# Reading a minibinder interface on an MPN domain-containing protein

The target is an MPN domain-containing protein from Acidobacteriota.

Target sequence: MKGGCLLRVKELAIIYRTRLDLPAFDAYQSLATPRQAASFLIPILGQEATEVFGIVCLSTKHHFIAWHEVSRGSLDTTVVHPRDVFKAALLVNAACILGTHNHPSGDPIPSPDDLELTRRLAAAGELMGIPLIDHLIIGDGRYYSFKEGGRL

Starting minibinder: GPLTAQERKDRAQGAKIIKRFYKERGPEVEKMPNDEAAELFLAYAKENNMNKDVVDELVDFMKED

The predicted pose of the binder on its target:
């Protein structure tokens, strides 16, 4: 062969993995309010030792479609790209999303980087027609909601 | 400044078209580099007579870091 190599046929698939390590919840529970979102997210993020940023993809009635972890590790050294957030949302046909991450310190108060990320995700949501309805920061069983804080 | 009525209409059309693009081509686009995905979308947008400014904004977003 003149420097050629063999290639295997790749078939693209989108799969969901069930998180049996997390509590079950009511499939028809709305996640639209900060309190509802926090009750759902604290079990997912409350025990994470590093910063984890993810999204909850939601239906038009704000029911759960999917949890998607976007980034893991310090968010000031790991860029969350709005493109990757909304690619995931588009692929699962989300109507809107919740953004969320934890502060391992336990302090849920947003940093300047959190403010900028929220601004970028909100703008991208408007462009894509998939609104960011809130961004929650989880810390030590507490939360900060950008919606409640008037920053969204 | 604030968007005009026509600009809001063009953006709403753009959002519908990019959502349709991902429904039709999502599995293909998922595995390609962002620049290639953006070029594929550009060709798709031209076939759908999208407003050029909206197309440019969406293409830039797809390529943005």

Binding was never measured: all structures and outcomes here are computed predictions.

## Binder helices 1 and 3 and the tail

Problem 1. The starting binder has no reliable placement on the target, so its contacts are unknown. Evaluate p.Glu28Arg/p.Glu57Lys, in helices 1 and 3: is the predicted binder better, worse or equivalent?

Solution. Worse, so the starting design remains the current lead. The variant also lacks a reliable placement, and contacts cannot explain the cost of these charge reversals.

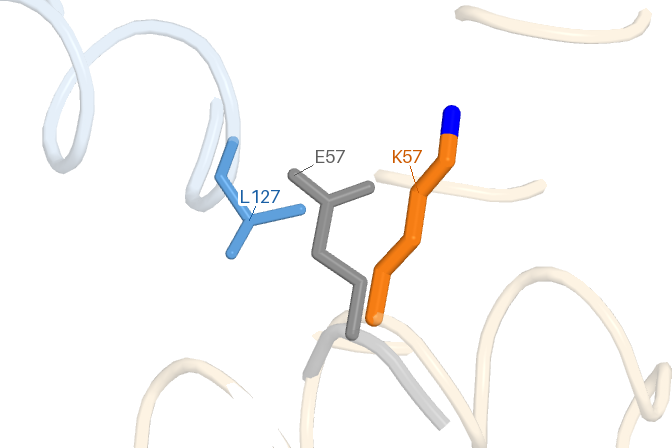
Binder p.Glu57Lys near target Leu127, with the old side chain gray, the new one orange and the target blue. These views use one predicted model apiece and draw its polar contacts as dashes; a bond that most other predictions lack is treated as absent in the text.

Problem 2. True or false: p.Lys19Val/p.Glu64Gln, at helix 1 and helix 3 positions without known partners, changes predicted binding very little.

Solution. False; predicted binding deteriorates. The docking remains too uncertain to suggest why.

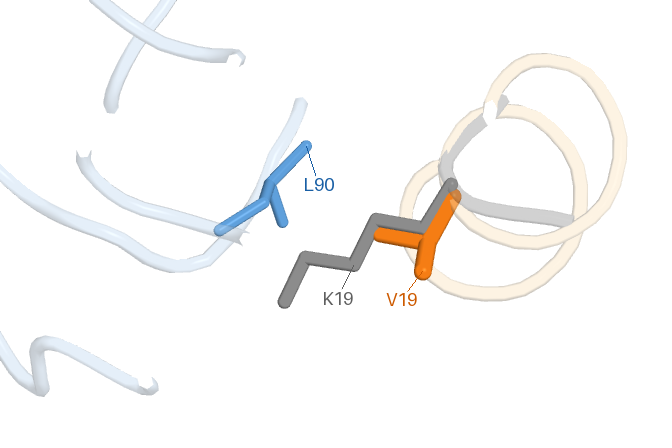
Binder p.Lys19Val with target Leu90, the old binder laid onto the new pose.

Problem 3. The binder's terminal Asp65 has no established partner. With p.Asp65Ala, would modelled binding get stronger?

Solution. No, it would stay about the same. Removing this acid leaves the placement unresolved, and the substitution is not kept.

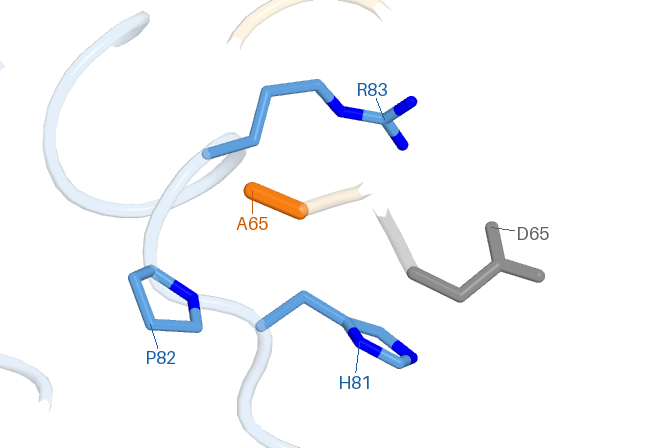
Binder p.Asp65Ala with target His81, Pro82 and Arg83.

Problem 4. Does p.Tyr22Trp/p.Glu57Asp, again at positions without assignable contacts, make the binder stickier in the model?

Solution. No, it is predicted to be less sticky. With no trustworthy pose, neither the larger ring nor the shorter acid can be singled out.

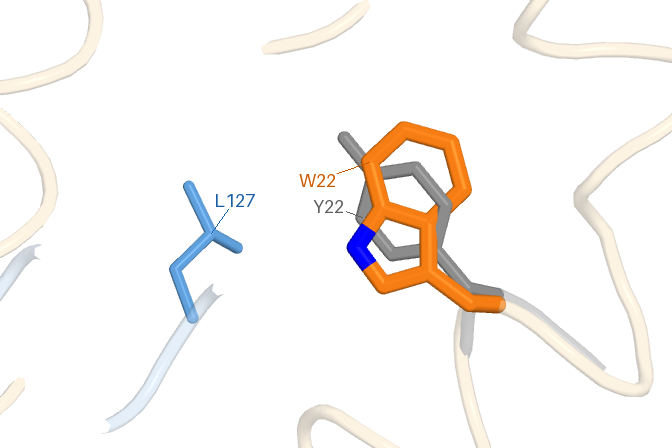
Binder p.Tyr22Trp with target Leu127, the old binder laid onto the new pose.

Problem 5. Binder Glu30, in helix 1, has no defined contacts. What happens to predicted binding with p.Glu30Ala?

Solution. It improves greatly, and this becomes the current lead. The binder now docks convincingly, with its Ala30 against target Leu91. A small, nonpolar, helix-friendly residue probably suits this leucine better than a carboxylate, which is costly to pull out of water.

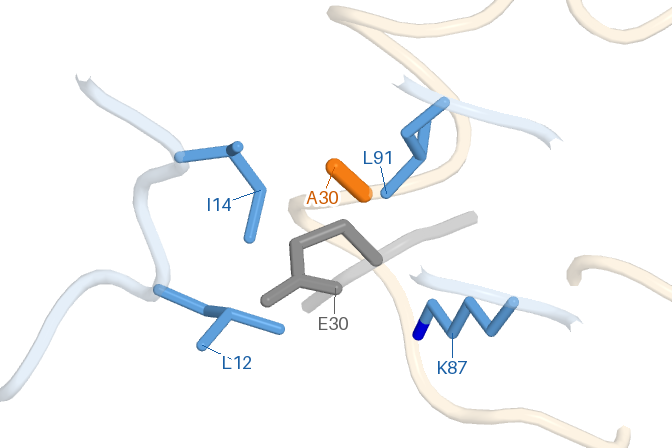
Binder p.Glu30Ala with target Leu12, Ile14, Lys87 and Leu91.

## Around target Leu90, Asn93 and Met128

Problem 6. Neither binder Lys23 (helix 1) nor Asp56 (helix 3) touches the target consistently. Evaluate p.Lys23Arg/p.Asp56Lys: better, worse or equivalent?

Solution. A better predicted binder, and both substitutions carry forward. Binder Arg23 rests against target Asn93, Lys56 has no steady partner, and binder Asp65 gains a salt bridge to target Arg83. Arginine's broad guanidinium group may help, but this step does not isolate it.

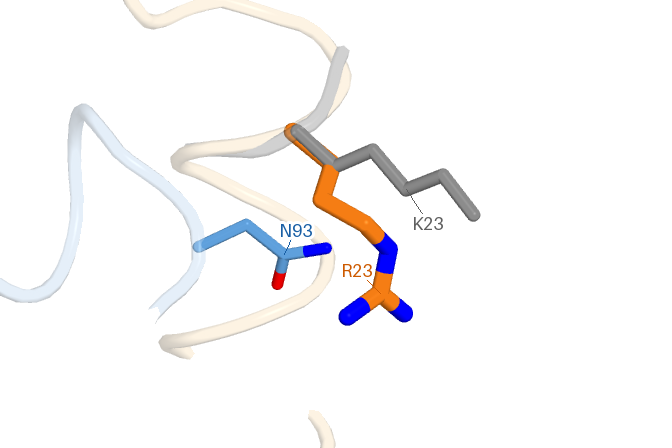
Binder p.Lys23Arg with target Asn93.

Problem 7. Binder Ile18 touches target Met128, Lys19 lies against target Gly129 and hydrogen-bonds to its backbone, and Ala30 meets target Leu91. True or false: p.Ile18Phe/p.Lys19Met/p.Ala30Lys hardly changes predicted binding.

Solution. False; predicted binding deteriorates sharply, and reliable docking is lost. Phenylalanine may crowd the interface, methionine cannot donate lysine's hydrogen bond, and position 30 is charged again. Any of these could contribute.

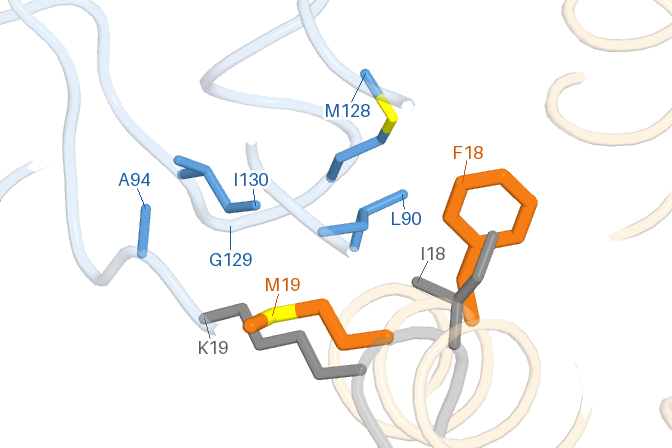
Binder p.Ile18Phe/p.Lys19Met with target Leu90, Ala94, Met128, Gly129 and Ile130.

Problem 8. Binder Tyr22 covers target Leu90 and Leu91, and Asn34 in helix 2 touches target Arg83. Binder Glu64 hydrogen-bonds through its backbone to that arginine and forms a salt bridge with target Arg120. Would p.Tyr22Trp/p.Asn34Gln/p.Glu64Asp strengthen binding?

Solution. No, it is predicted to weaken greatly, leaving no dependable pose. Each substitution preserves chemical class while changing size, which suggests that fit matters, though the responsible position is unclear.

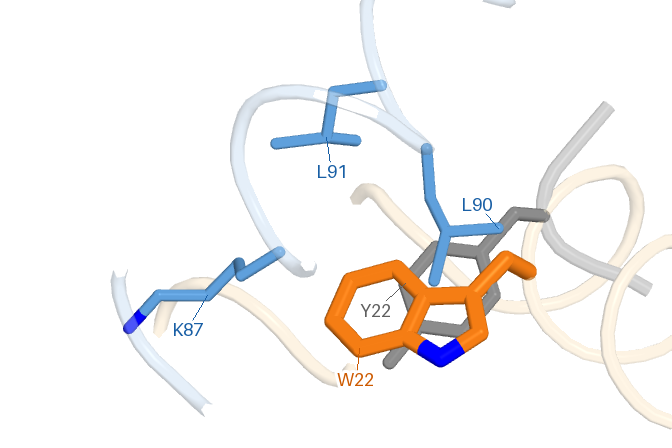
Binder p.Tyr22Trp with target Lys87, Leu90 and Leu91.

Problem 9. Binder Ile18 sits against target Met128. Does p.Ile18Leu make the binder stickier?

Solution. No, less sticky in the prediction. Leu18 keeps target Met128 and also reaches target Leu90, so the contacts do not explain the decline. Isoleucine's branching may simply fit better.

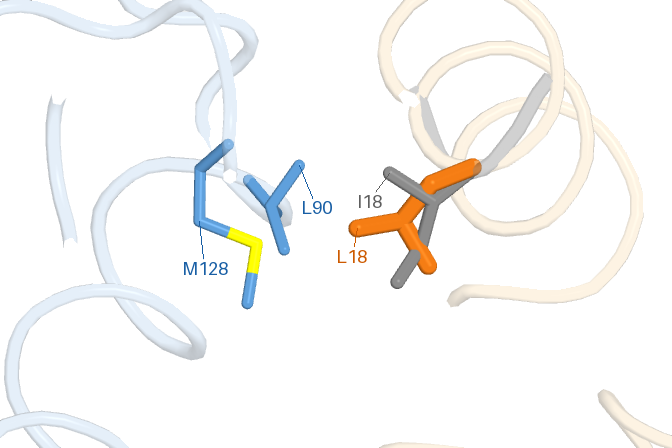
Binder p.Ile18Leu with target Leu90 and Met128.

## Target Arg83 and the neighboring surface

Problem 10. Binder Gly26, in helix 1, grazes target Leu91, while Glu64 engages target Arg83 and Arg120. What happens with p.Gly26Asn/p.Glu64Pro?

Solution. Predicted binding gets much weaker. Asn26 hydrogen-bonds to the backbone of target Leu91, but Pro64 only brushes target Arg83, which also loses its contacts with binder Asn34 and Asp65. Proline may distort the end of helix 3, although its effect is not isolated.

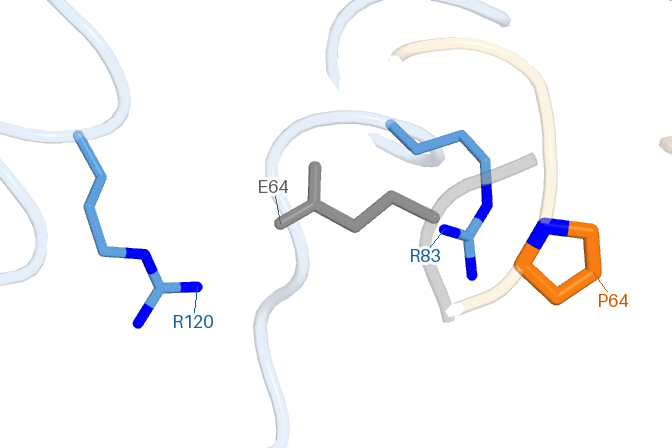
Binder p.Glu64Pro with target Arg83 and Arg120.

Problem 11. Binder Asn34 touches target Arg83, and Phe61 in helix 3 nestles among target Pro82, Arg83, Phe86, Ala124, Leu127 and Met128. Evaluate p.Asn34His/p.Phe61Met: better, worse or equivalent?

Solution. A worse predicted binder. His34 still meets target Arg83, but Met61 retains only target Pro82 and Met128. A flexible chain probably fills this largely nonpolar pocket less well than a ring, though histidine may contribute too.

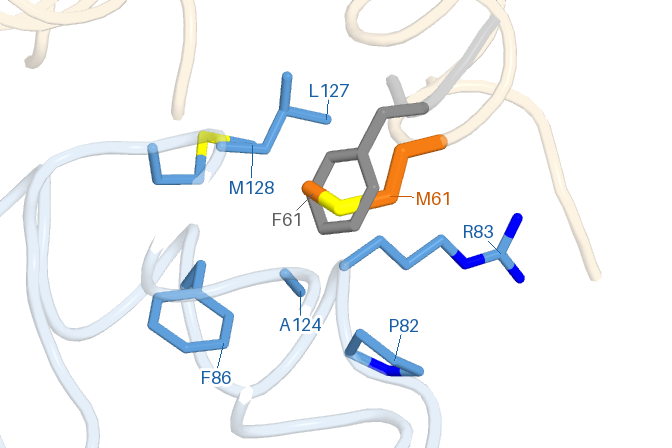
Binder p.Phe61Met with target Pro82, Arg83, Phe86, Ala124, Leu127 and Met128.

Problem 12. Binder Ile18 contacts target Met128, and Lys63 in helix 3 skims target Arg83. True or false: p.Ile18Leu/p.Lys63Gly makes little difference to the current lead.

Solution. False; computed binding deteriorates. Leu18 again touches target Leu90 and Met128, and Gly63 remains marginal to target Arg83. The leucine was unfavorable alone in step 9 and may account for this decline.

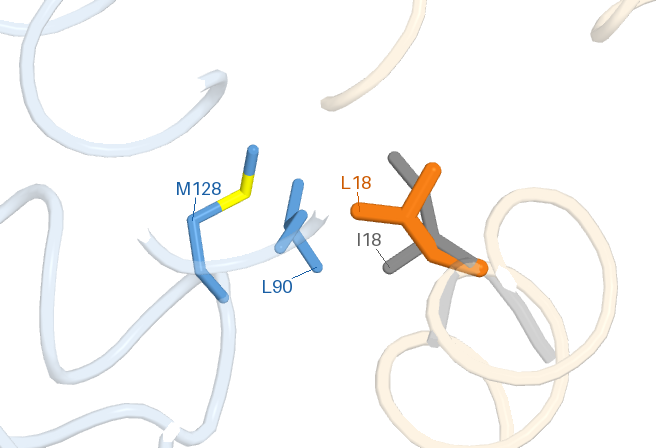
Binder p.Ile18Leu with target Leu90 and Met128.

Problem 13. Binder Lys63 scarcely reaches target Arg83, while Asp65 forms a salt bridge with it and hydrogen-bonds through its backbone to target His81. If the binder carried p.Lys63Phe/p.Asp65Gly, would binding strengthen?

Solution. No, it is expected to stay about the same, and the current lead stands. Phe63 only grazes target Arg83, Gly65 has no steady partner, and binder Asn34 loses its contact. New hydrogen bonds from the backbones of binder Asp60, Phe61 and Met62 to target Arg83 may compensate.

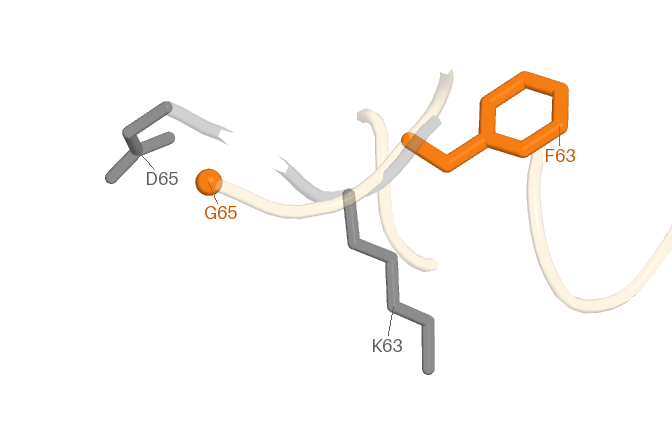
Binder p.Lys63Phe/p.Asp65Gly, the old binder laid onto the new pose, with no target residue near enough to draw.

Problem 14. Binder Met50, in a loop, has no steady target partner. Glu64 engages target Arg83 and Arg120, and Asp65 engages target His81 and Arg83. Does p.Met50Val/p.Glu64Tyr/p.Asp65Ser make the binder stickier?

Solution. Yes, far stickier in the prediction, and all three enter the current lead. Tyr64 keeps the backbone hydrogen bond to target Arg83. Ser65 hydrogen-bonds to that arginine's backbone and, through its own backbone, to target Arg120. Val50 makes no steady contact, both salt bridges disappear, and binder Asn34 loosens from target Arg83. The tail may seat better, or valine may help the fold; no single substitution can claim the gain.

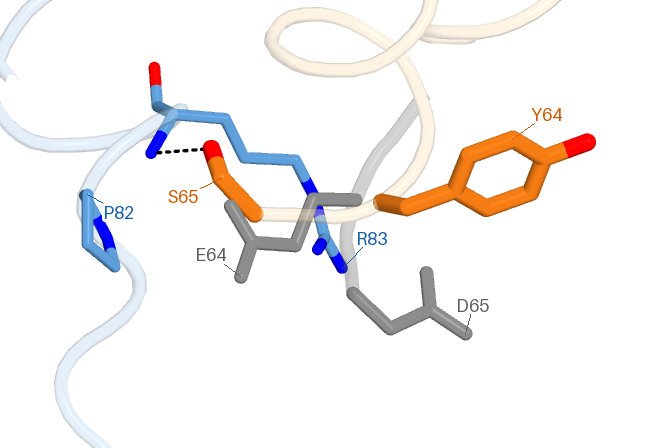
Binder p.Glu64Tyr/p.Asp65Ser with target Pro82 and Arg83, the old binder laid onto the new pose.

## The target helices bearing Leu91 and Leu127

Problem 15. Binder Gly26 lightly touches target Leu91, and Asn34 skims target Arg83, Asp84 and Lys87. What happens with p.Gly26Arg/p.Asn34His?

Solution. Predicted binding is roughly unchanged, and neither is kept. Arg26 lies against target Leu91 and hydrogen-bonds to its backbone. His34 settles against target Arg83, Asp84 and Lys87, hydrogen-bonding to the aspartate, and the binder backbone gains bonds elsewhere. The cost of ordering and dehydrating polar groups may cancel these additions.

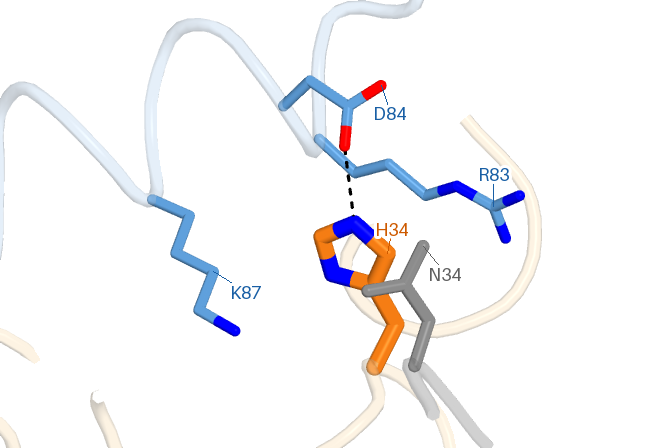
Binder p.Asn34His with target Arg83, Asp84 and Lys87.

Problem 16. Binder Tyr22 covers target Leu90 and Leu91, and Ala30 also touches the latter. The backbones of binder Ala30 and Tyr64 hydrogen-bond to target Lys87 and Arg83, respectively. Evaluate p.Tyr22Phe/p.Ala30Leu/p.Tyr64Glu: better, worse or equivalent?

Solution. A far worse predicted binder. Phe22 retains only target Leu90, Leu30 meets target Leu12 and Leu91, and Glu64 forms salt bridges with target Arg83 and Arg120. Binder Ala15, Lys19 and Ser65 lose contacts with target Met128, Ile130 and Arg83, respectively. Extra bulk at position 30 or the altered tail may shift the binder.

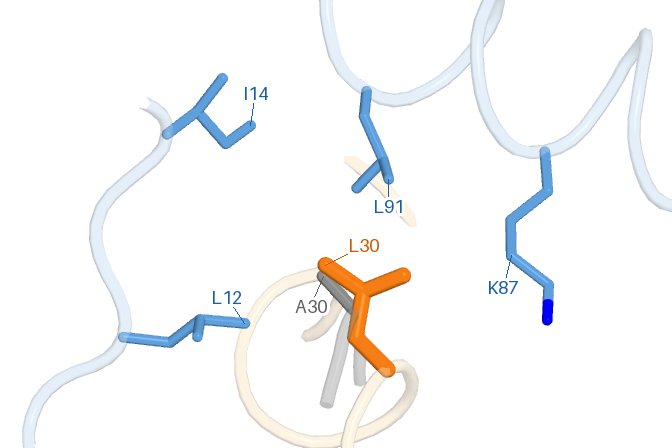
Binder p.Ala30Leu with target Leu12, Ile14, Lys87 and Leu91.

Problem 17. Binder Tyr22 lies across target Leu90 and Leu91. True or false: p.Tyr22Phe alone changes predicted binding very little.

Solution. True, and the current lead keeps tyrosine. Phe22 covers both leucines, while binder Asn34 gains a hydrogen bond to target Lys87 and Ala15 loses target Met128. The hydroxyl seems dispensable, so the decline in step 16 probably involves the other substitutions.

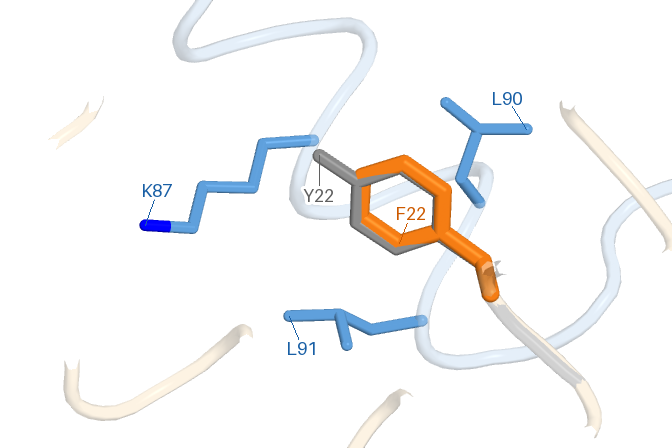
Binder p.Tyr22Phe with target Lys87, Leu90 and Leu91.

Problem 18. Binder Leu58, in helix 3, rests against target Leu127. If the binder carried p.Leu58Lys, would binding get stronger?

Solution. No, it is predicted to weaken greatly, and the docking becomes unreliable. A charge here probably disrupts the hydrophobic contact, the binder's own packing, or both.

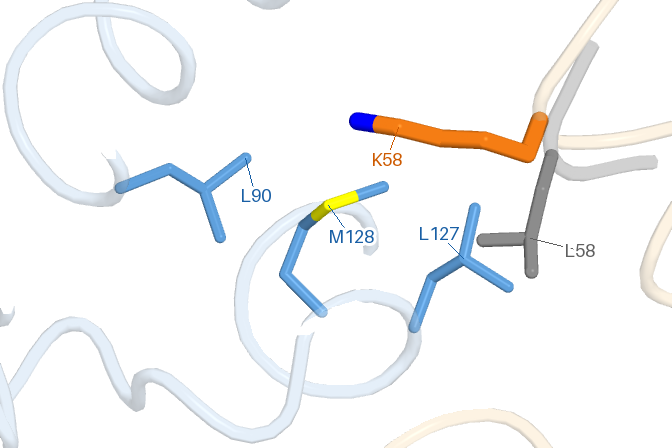
Binder p.Leu58Lys with target Leu90, Leu127 and Met128, the variant laid onto the earlier design's pose.

## The whole interface

The best design comes from step 14 and carries p.Lys23Arg/p.Glu30Ala/p.Met50Val/p.Asp56Lys/p.Glu64Tyr/p.Asp65Ser. Its interface is confidently modelled, and its predicted binding far exceeds that of the start.

Final sequence: GPLTAQERKDRAQGAKIIKRFYRERGPEVAKMPNDEAAELFLAYAKENNVNKDVVKELVDFMKYS

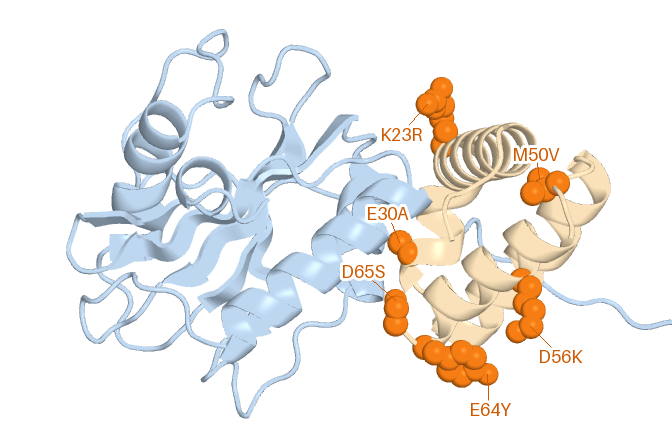
The final complex, with the target pale blue, the binder pale orange and side chains that differ from the start as orange spheres.

The predictions favor nonpolar coverage of target Leu90, Leu91, Leu127 and Met128. On binder helix 1, that means isoleucine over leucine at 18, tyrosine or phenylalanine at 22, and alanine at 30, the only gain traced to a single substitution. On helix 3, it means leucine at 58 and a pocket-filling phenylalanine at 61.

At the edges, the favored design places Lys19 at the backbone of target Gly129, Arg23 against target Asn93, and a Tyr64–Ser65 tail along target Arg83 and Arg120. Those target arginines do not appear to need acidic side chains as partners, and extra polar contacts do not guarantee better predicted binding.

The predictions argue against binder glutamate at 30 and lysine at 58. Less certainly, because they appear only in combinations, they also disfavor larger rings at 18 and 22, nonpolar replacements at 19, lysine or leucine at 30, methionine at 61 and proline at 64.